# Editing a minibinder against a guanosine polyphosphate pyrophosphohydrolase/synthetase

A methionine on a target helix lies at the heart of this site, with aromatic residues and arginines to either side. The target is a guanosine polyphosphate pyrophosphohydrolase/synthetase from Olavius algarvensis associated proteobacterium Delta 3, and the binder has 66 residues. All structures and binding effects here are predicted by computation, not measured at the bench.

Target sequence: MISWSRETYLRAYRFAAEAHRGQVTPGTDRPVIVHSTMVAMEIITVLSNEPGWNGNLAIQCALLHPVLENTDIRYDQLDAHFGRDVADGVQALSHNYDIKNRKQRIIDAARRIRTQPLEVWMVELADRIVNLLPPPPPWSMEKIAEYEQESKFILRNLGKANPFLSRRLSRRIANYTTGVIQEKENVS

Starting binder: MDNFEKFMEELFDYLEEAKEKKGKLTADNLLDLAHEFIEKKGPEVEGFFEELAFGIYKIIQKILKE

Predicted structure:
């Protein structure tokens, strides 16, 4: 039995695609809506193999997760279109940029996510898995190491939500640093 | 839709070829290959975002069923 519907997916997708029109994921040429769809694919794979999830909540949060952070869409618009549970999940997944220190922003986001249903935790895990897709951005080795440490923090704090996603995130973290070292050595 | 159908056929062939080389693919392996394929296609996927996840889901289920 599928715990999510095509109609629910398409409604969230179309809203997110319109809101993100013309936007790319920073440091890449990937449109934001493609990124969110890849996050949704991680979630759909979990839902396909594991019963008991609120699939519509997980799917909508995956597709909409960048909307409050990266567009002019407000919480009350999400609540009106998708309901409070979705709006709360997306809000928890969104960084609070009033917190200037990046490490503290990530700690704050993880704390807020932990107050939400486990489906929301899974979206954060899936988002980081997708962001760790090789090859890494052309960052300094210092920034790559910081990103790795952030990813380990997310895994420690949210990983218990789902063993499949935890295993994937752990592997992506391990491969991220190794892949970067090999690529820099090959280029030079 | 012709372009979407061709894209999904290419993805299916890509995954089947990988399965033949590795013998067994898990959902984990299939997701990695699907993400890599999508990244390689770049802007081409933007035109069929609506159906992409459903297509991937069906392909993964078909391969895992085998």
């Amino acid at each position: 039995m599928i715990s999510w519907s095509r109609e629910t997916y398409l409604r969230a997708y179309r809203f997110a695609a319109e809101a993100h029109r013309g936007q790319v994921t920073p440091g890449t040429d990937r449109p934001v809506i493609v990124h969110s769809t890849m996050v949704a694919m991680e979630i759909i794979t979990v839902l396909s193999n594991e019963p008991g999830w609120n699939g519509n909540l997980a799917i909508q949060c995956a597709l909409l997760h960048p909307v409050l952070e990266n567009t002019d869409i407000r919480y009350d618009q999400l609540d009106a279109h998708f309901g409070r549970d979705v709006a709360d999940g997306v809000q928890a997944l969104s960084h609070n940029y009033d917190i200037k220190n990046r490490k503290q922003r990530i700690i704050d986001a993880a704390r807020r996510i932990r107050t939400q249903p486990l489906e929301v935790w899974m979206v954060e895990l899936a988002d980081r898995i997708v962001n760790l897709l090789p090859p890494p951005p052309p960052w300094s080795m210092e920034k790559i190491a910081e990103y790795e440490q952030e990813s380990k923090f997310i895994l420690r704090n949210l990983g218990k939500a789902n063993p499949f996603l935890s295993r994937r995130l752990s592997r992506r973290i391990a491969n991220y640093t190794t892949g970067v070292i090999q690529e820099k050595e090959n280029v030079s | 839709m012709d372009n979407f159908e061709k894209f999904m056929e290419e993805l299916f062939d890509y995954l089947e070829e990988a399965k033949e080389k590795k013998g067994k693919l898990t959902a984990d392996n299939l997701l990695d290959l699907a993400h890599e394929f999508i990244e390689k296609k770049g802007p081409e996927v933007e035109g069929f975002f609506e159906e992409l996840a459903f297509g991937i889901y069906k392909i993964i289920q078909k391969i895992l069923k085998e």

Each variant edits the binder and is compared with the working design, the best one up to that point.

## Leu31→Ile and Ala34→Phe

Leu31→Ile with Ala34→Phe, both in helix 2, is predicted to improve binding. Ile31 keeps the leucine's contacts with target Met41, Glu42 and Arg168 but gives up Thr45 and Phe164, while Phe34 finds no lasting partner. Elsewhere, binder Tyr57 gains target Trp4 and binder Ile60 picks up Thr45, so the benefit may be indirect. Both edits enter the working design.

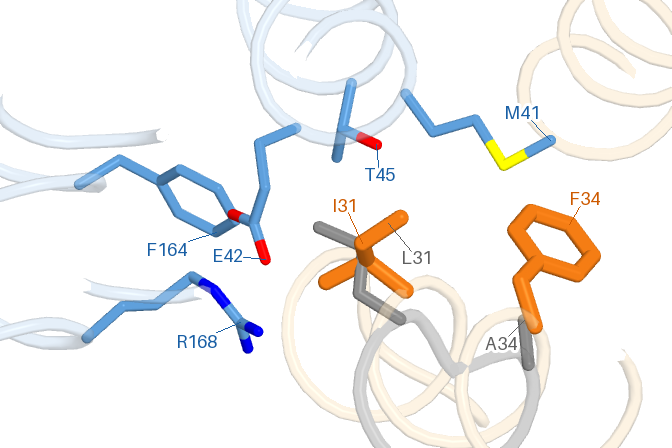
Leu31→Ile and Ala34→Phe, with old side chains gray, new ones orange, and target Met41, Glu42, Thr45, Phe164 and Arg168 blue. Only one of the repeated predictions is pictured each time, with dashes for its possible hydrogen bonds; only those that persist from model to model count as bonds in the text.

## Leu52→Lys and Phe54→His

Predicted affinity is far lower with Leu52→Lys and Phe54→His in helix 3. Lys52 loses the leucine's packing against target Met41, and His54 stays against target Arg6 but leaves Trp4. Each edit puts a polar group where a hydrophobic contact was, so either could be responsible. Neither is kept.

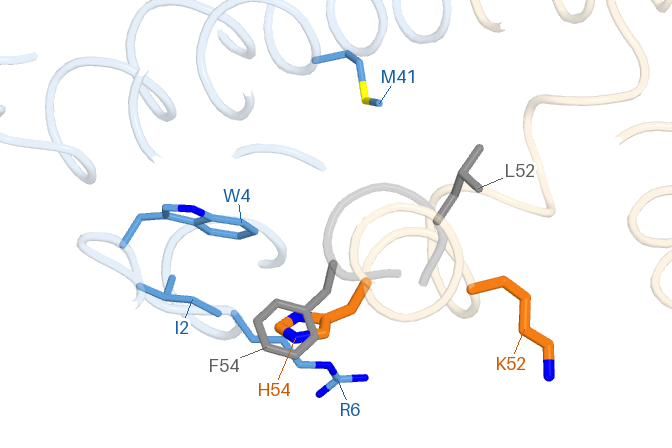
Leu52→Lys and Phe54→His with target Ile2, Trp4, Arg6 and Met41.

## Glu50→Asn

Glu50→Asn is expected to hurt binding and is dropped. The helix 3 glutamate lies against target Leu10, Tyr13 and Arg14, forming a salt bridge with the arginine. The shorter, neutral asparagine retains only Leu10, suggesting that reach and charge both matter.

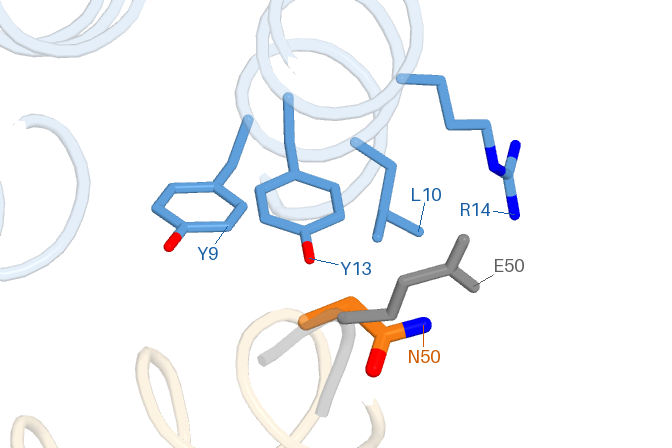
Glu50→Asn beside target Tyr9, Leu10, Tyr13 and Arg14.

## Glu51→His and Leu64→Phe

Together, Glu51→His and Leu64→Phe are predicted to diminish binding, so the working design stands. At position 51, a salt bridge to target Arg6 becomes a hydrogen bond, while either side chain at 64 only grazes target Asn49. The lost charge pair is the likelier cause, though it is not tested alone.

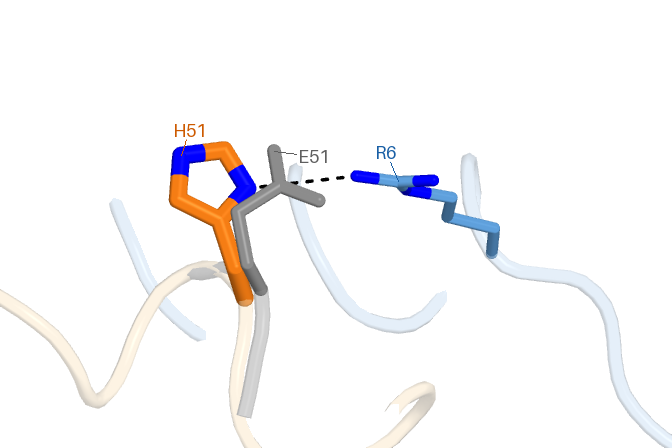
Glu51→His next to target Arg6.

## Phe49→Met

Phe49→Met in helix 3 is predicted to boost binding greatly and is carried forward. Methionine keeps the ring's contacts with target Tyr13, Val34 and Thr37, and the backbone hydrogen bond to Tyr9, but no longer meets Met41. Binder His35 also switches its hydrogen bond from target Glu42 to the backbone of target Met38. A slimmer, flexible side chain may let the helices settle better, although the contacts hardly explain so large a gain.

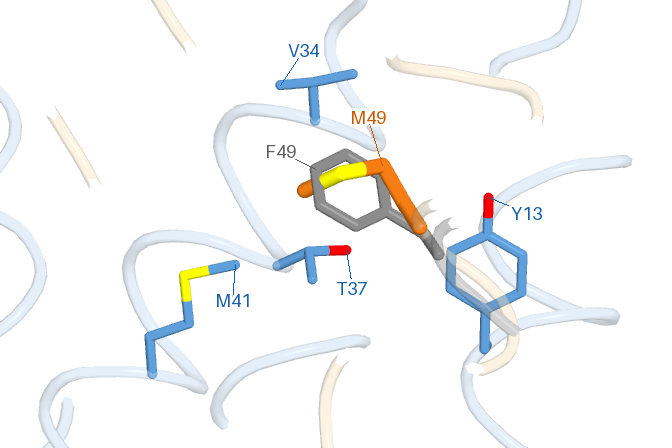
Phe49→Met among target Tyr13, Val34, Thr37 and Met41.

## Ala53→Glu

Ala53→Glu is predicted to be damaging, and alanine stays. It touches just target Tyr9, whereas glutamate extends to Met41 and Ile44 as well. The extra contact probably cannot repay the cost of burying a charge among hydrophobic side chains, and binder Leu52 loses its hold on Met41.

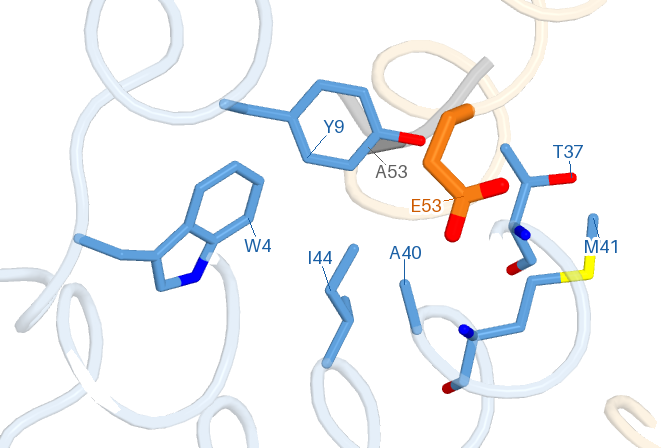
Ala53→Glu with target Trp4, Tyr9, Thr37, Met41 and Ile44.

## Asp28→Arg

With Asp28→Arg in helix 2, predicted affinity is lower. Aspartate forms salt bridges with target Arg168 and Arg171, makes a backbone hydrogen bond to Arg168 and rests on Phe164. Arginine forfeits these and lies against Arg171, where the like charges presumably repel. The edit is set aside.

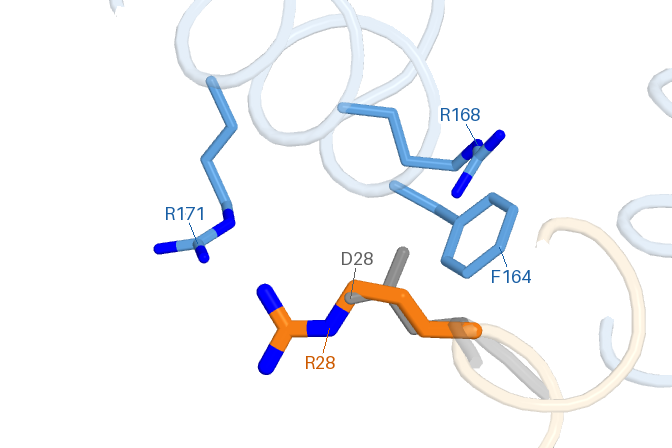
Asp28→Arg facing target Phe164, Arg168 and Arg171.

## Val45→Leu and Phe54→Asp

Val45→Leu with Phe54→Asp is predicted to impair binding severely and is discarded. Leu45 loses the valine's contact with target Val34. Asp54 gains a salt bridge to target Arg6 but lacks the ring's packing against Trp4 and Arg6. Both edits remove packing, and their shares of the loss cannot be separated.

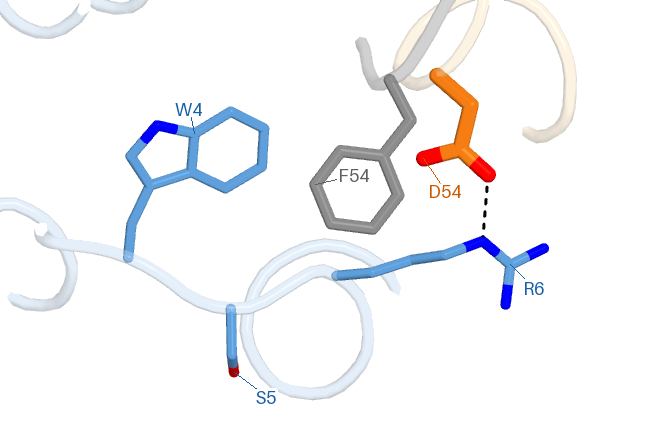
Phe54→Asp near target Trp4, Ser5 and Arg6.

## Phe54→Glu

On its own, Phe54→Glu is expected to hurt binding, so phenylalanine remains. Glutamate likewise trades packing against target Trp4 and Arg6 for a salt bridge to Arg6. Here a ring covering the tryptophan and arginine appears to be worth more than a complementary charge.

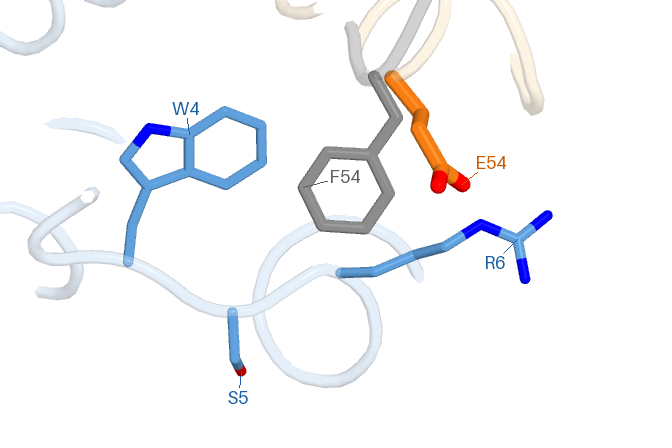
Phe54→Glu alongside target Trp4, Ser5 and Arg6.

## Ala27→Pro and His35→Phe

Predicted affinity is higher with Ala27→Pro and His35→Phe, and both join the working design. Phe35 gives up the histidine's hydrogen bond to the target Met38 backbone, keeps packing against Met38, Glu42 and Leu133, and adds Met41 and Val130. Position 27, early in helix 2, only brushes the target before and after. Fuller coverage of a largely hydrophobic patch is a plausible explanation, but proline may contribute.

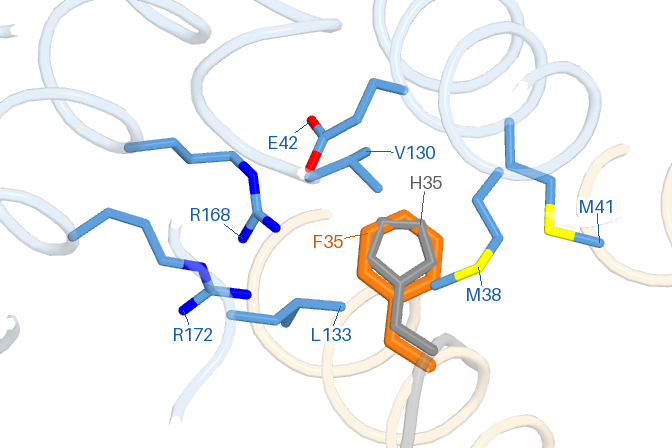
His35→Phe among target Met38, Met41, Glu42, Val130 and Leu133.

## Asp28→Glu and Glu46→Asp

The pair Asp28→Glu and Glu46→Asp is predicted to be highly damaging and is not adopted. Glu28 still pairs with target Arg171 but loses the salt bridge and backbone hydrogen bond to Arg168. In helix 3, Glu46 lies across target Pro31, Ile33 and Val34, a surface Asp46 scarcely reaches. With the charges unchanged, side-chain length seems to be the issue.

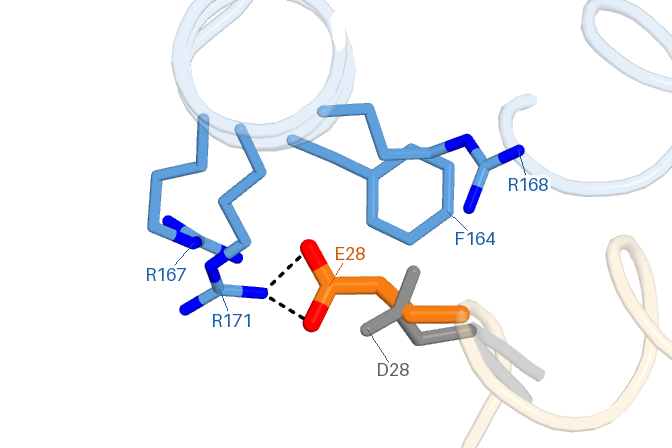
Asp28→Glu with target Phe164, Arg167, Arg168 and Arg171.

## Glu46→Asp and Gln61→Glu

Glu46→Asp with Gln61→Glu is predicted to diminish binding. Asp46 holds target Pro31 but lets go of Ile33 and Val34. Glu61 loses the glutamine's hydrogen bond to the target Ser48 backbone, perhaps because a carboxylate cannot donate one. Either loss could matter, and both edits are dropped.

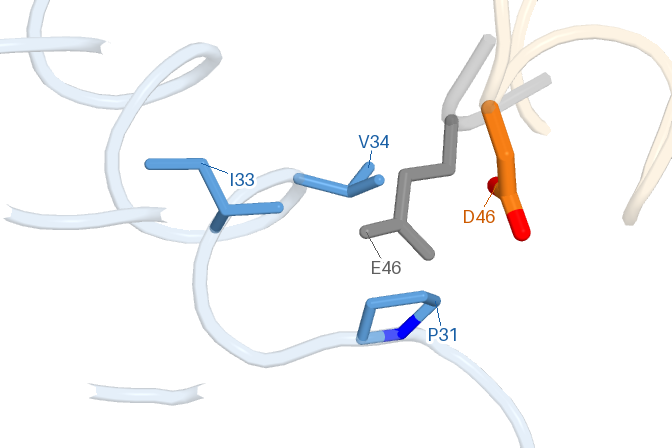
Glu46→Asp beside target Pro31, Ile33 and Val34.

## Ile38→Met and Ala53→Gly

Combining Ile38→Met with Ala53→Gly lowers predicted affinity, leaving the working design unchanged. The new helix 2 methionine meets target Met38 and Met41, as isoleucine does. Gly53, lacking alanine's methyl group, only skims target Tyr9. Glycine may also loosen helix 3, but this variant does not isolate its effect.

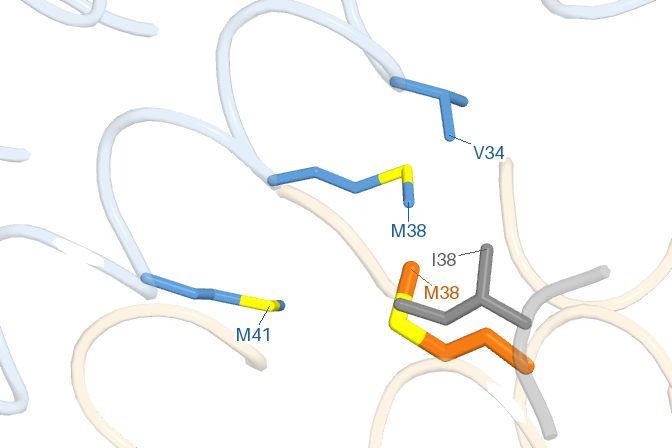
Binder Ile38→Met with target Val34, Met38 and Met41.

## Glu39→Leu and Ala53→Pro

Glu39→Leu with Ala53→Pro is predicted to be tolerated, with binding about the same. Leu39 exchanges a salt bridge to target Arg30 for packing against target Met38. Pro53 keeps target Tyr9 and adds Thr37, fitting without a buried charge, although proline often strains a helix. The effects may be small or may cancel, and neither edit is carried forward.

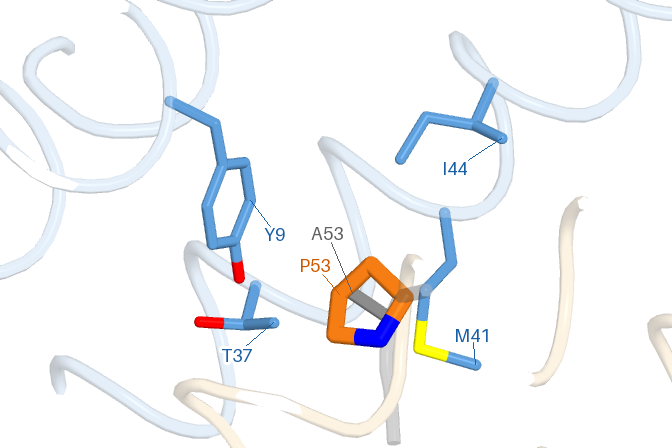
Ala53→Pro among target Tyr9, Thr37, Met41 and Ile44.

## Asp28→Glu and Ile38→Met

Asp28→Glu with Ile38→Met is predicted to impair binding and is set aside. Glu28 now pairs with target Arg167 and Arg168, losing Arg171 and the backbone hydrogen bond. Binder Met38 touches target Met38 but misses Met41. As in the earlier Glu28 variant, binder Asp32 loses its bridge to Arg171, hinting that the longer acid disturbs the surrounding charge network.

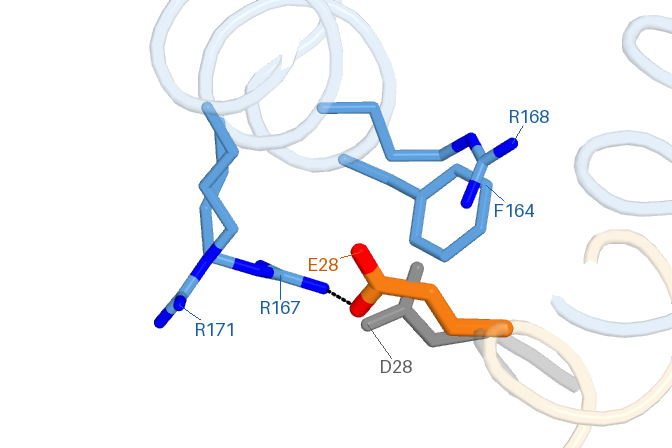
Asp28→Glu near target Phe164, Arg167, Arg168 and Arg171.

## Asp32→Trp and Met49→Val

Asp32→Trp with Met49→Val is expected to hurt binding badly, and neither is kept. Trp32 lies against target Leu133, Pro134 and Arg172 but sacrifices the aspartate's salt bridges to Arg168, Arg171 and Arg172. Val49 meets the same target residues as methionine. The contacts point to the lost charge, though valine's weaker preference for helices could add to the cost.

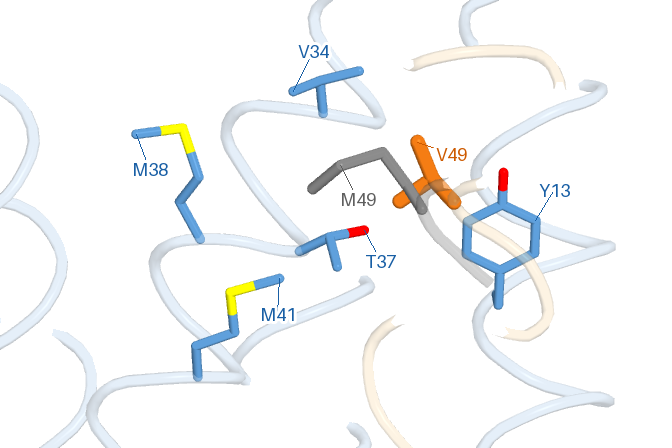
Met49→Val with target Tyr13, Val34, Thr37, Met38 and Met41.

## Phe54→Arg and Gln61→Thr

Predicted affinity is much lower with Phe54→Arg and Gln61→Thr, so both are discarded. Arg54 loses the ring's contacts with target Trp4 and Tyr9 and puts a positive charge beside Arg6. The shorter Thr61 makes no hydrogen bond to the target Ser48 backbone. Lost contacts and repulsion probably combine.

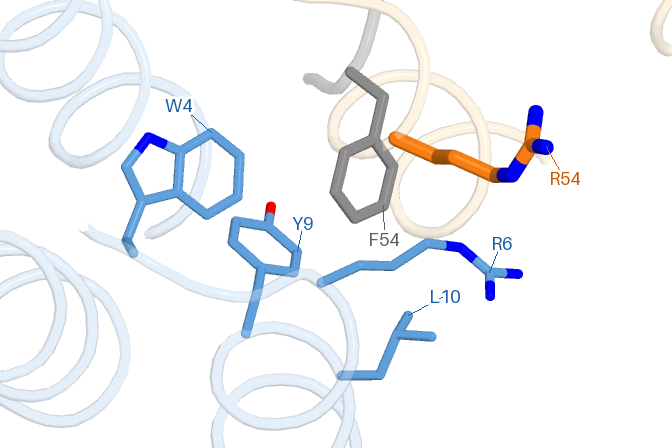
Phe54→Arg beside target Trp4, Arg6, Tyr9 and Leu10.

## The final design and what the target wants

The best design overall carries Ala27→Pro, Leu31→Ile, Ala34→Phe, His35→Phe and Phe49→Met. Its predicted binding is far better than the starting binder's, and its interface is modelled with confidence.

Final binder: MDNFEKFMEELFDYLEEAKEKKGKLTPDNLIDLFFEFIEKKGPEVEGFMEELAFGIYKIIQKILKE

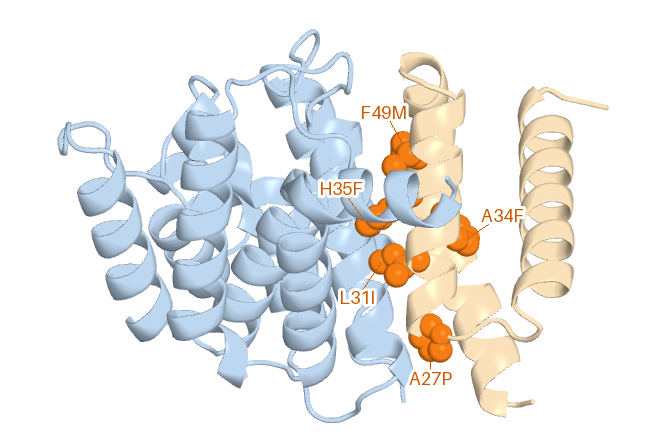
The whole final complex, with the target pale blue, the binder pale orange and side chains that differ from the start as orange spheres.

The predictions favor a hydrophobic center, with binder Ile31, Phe35, Ile38, Leu52 and Ile56 gathered around target Met41. Along helix 3, they prefer flexible methionine to phenylalanine at 49, a compact uncharged side chain such as alanine at 53, and phenylalanine at 54 against target Trp4, Arg6 and Tyr9.

Around that center they favor acids facing arginines: binder Asp28 and Asp32 at the target's Arg168, Arg171 and Arg172 cluster, binder Glu50 at target Arg14, and binder Glu51 at target Arg6. Paired edits also suggest keeping the short acid at 28, the long acid at 46 and glutamine at 61.

The predictions argue against positive charges beside the target's arginines, a buried acid at 53, and giving up the hydrophobic ring at 54, even for a salt bridge.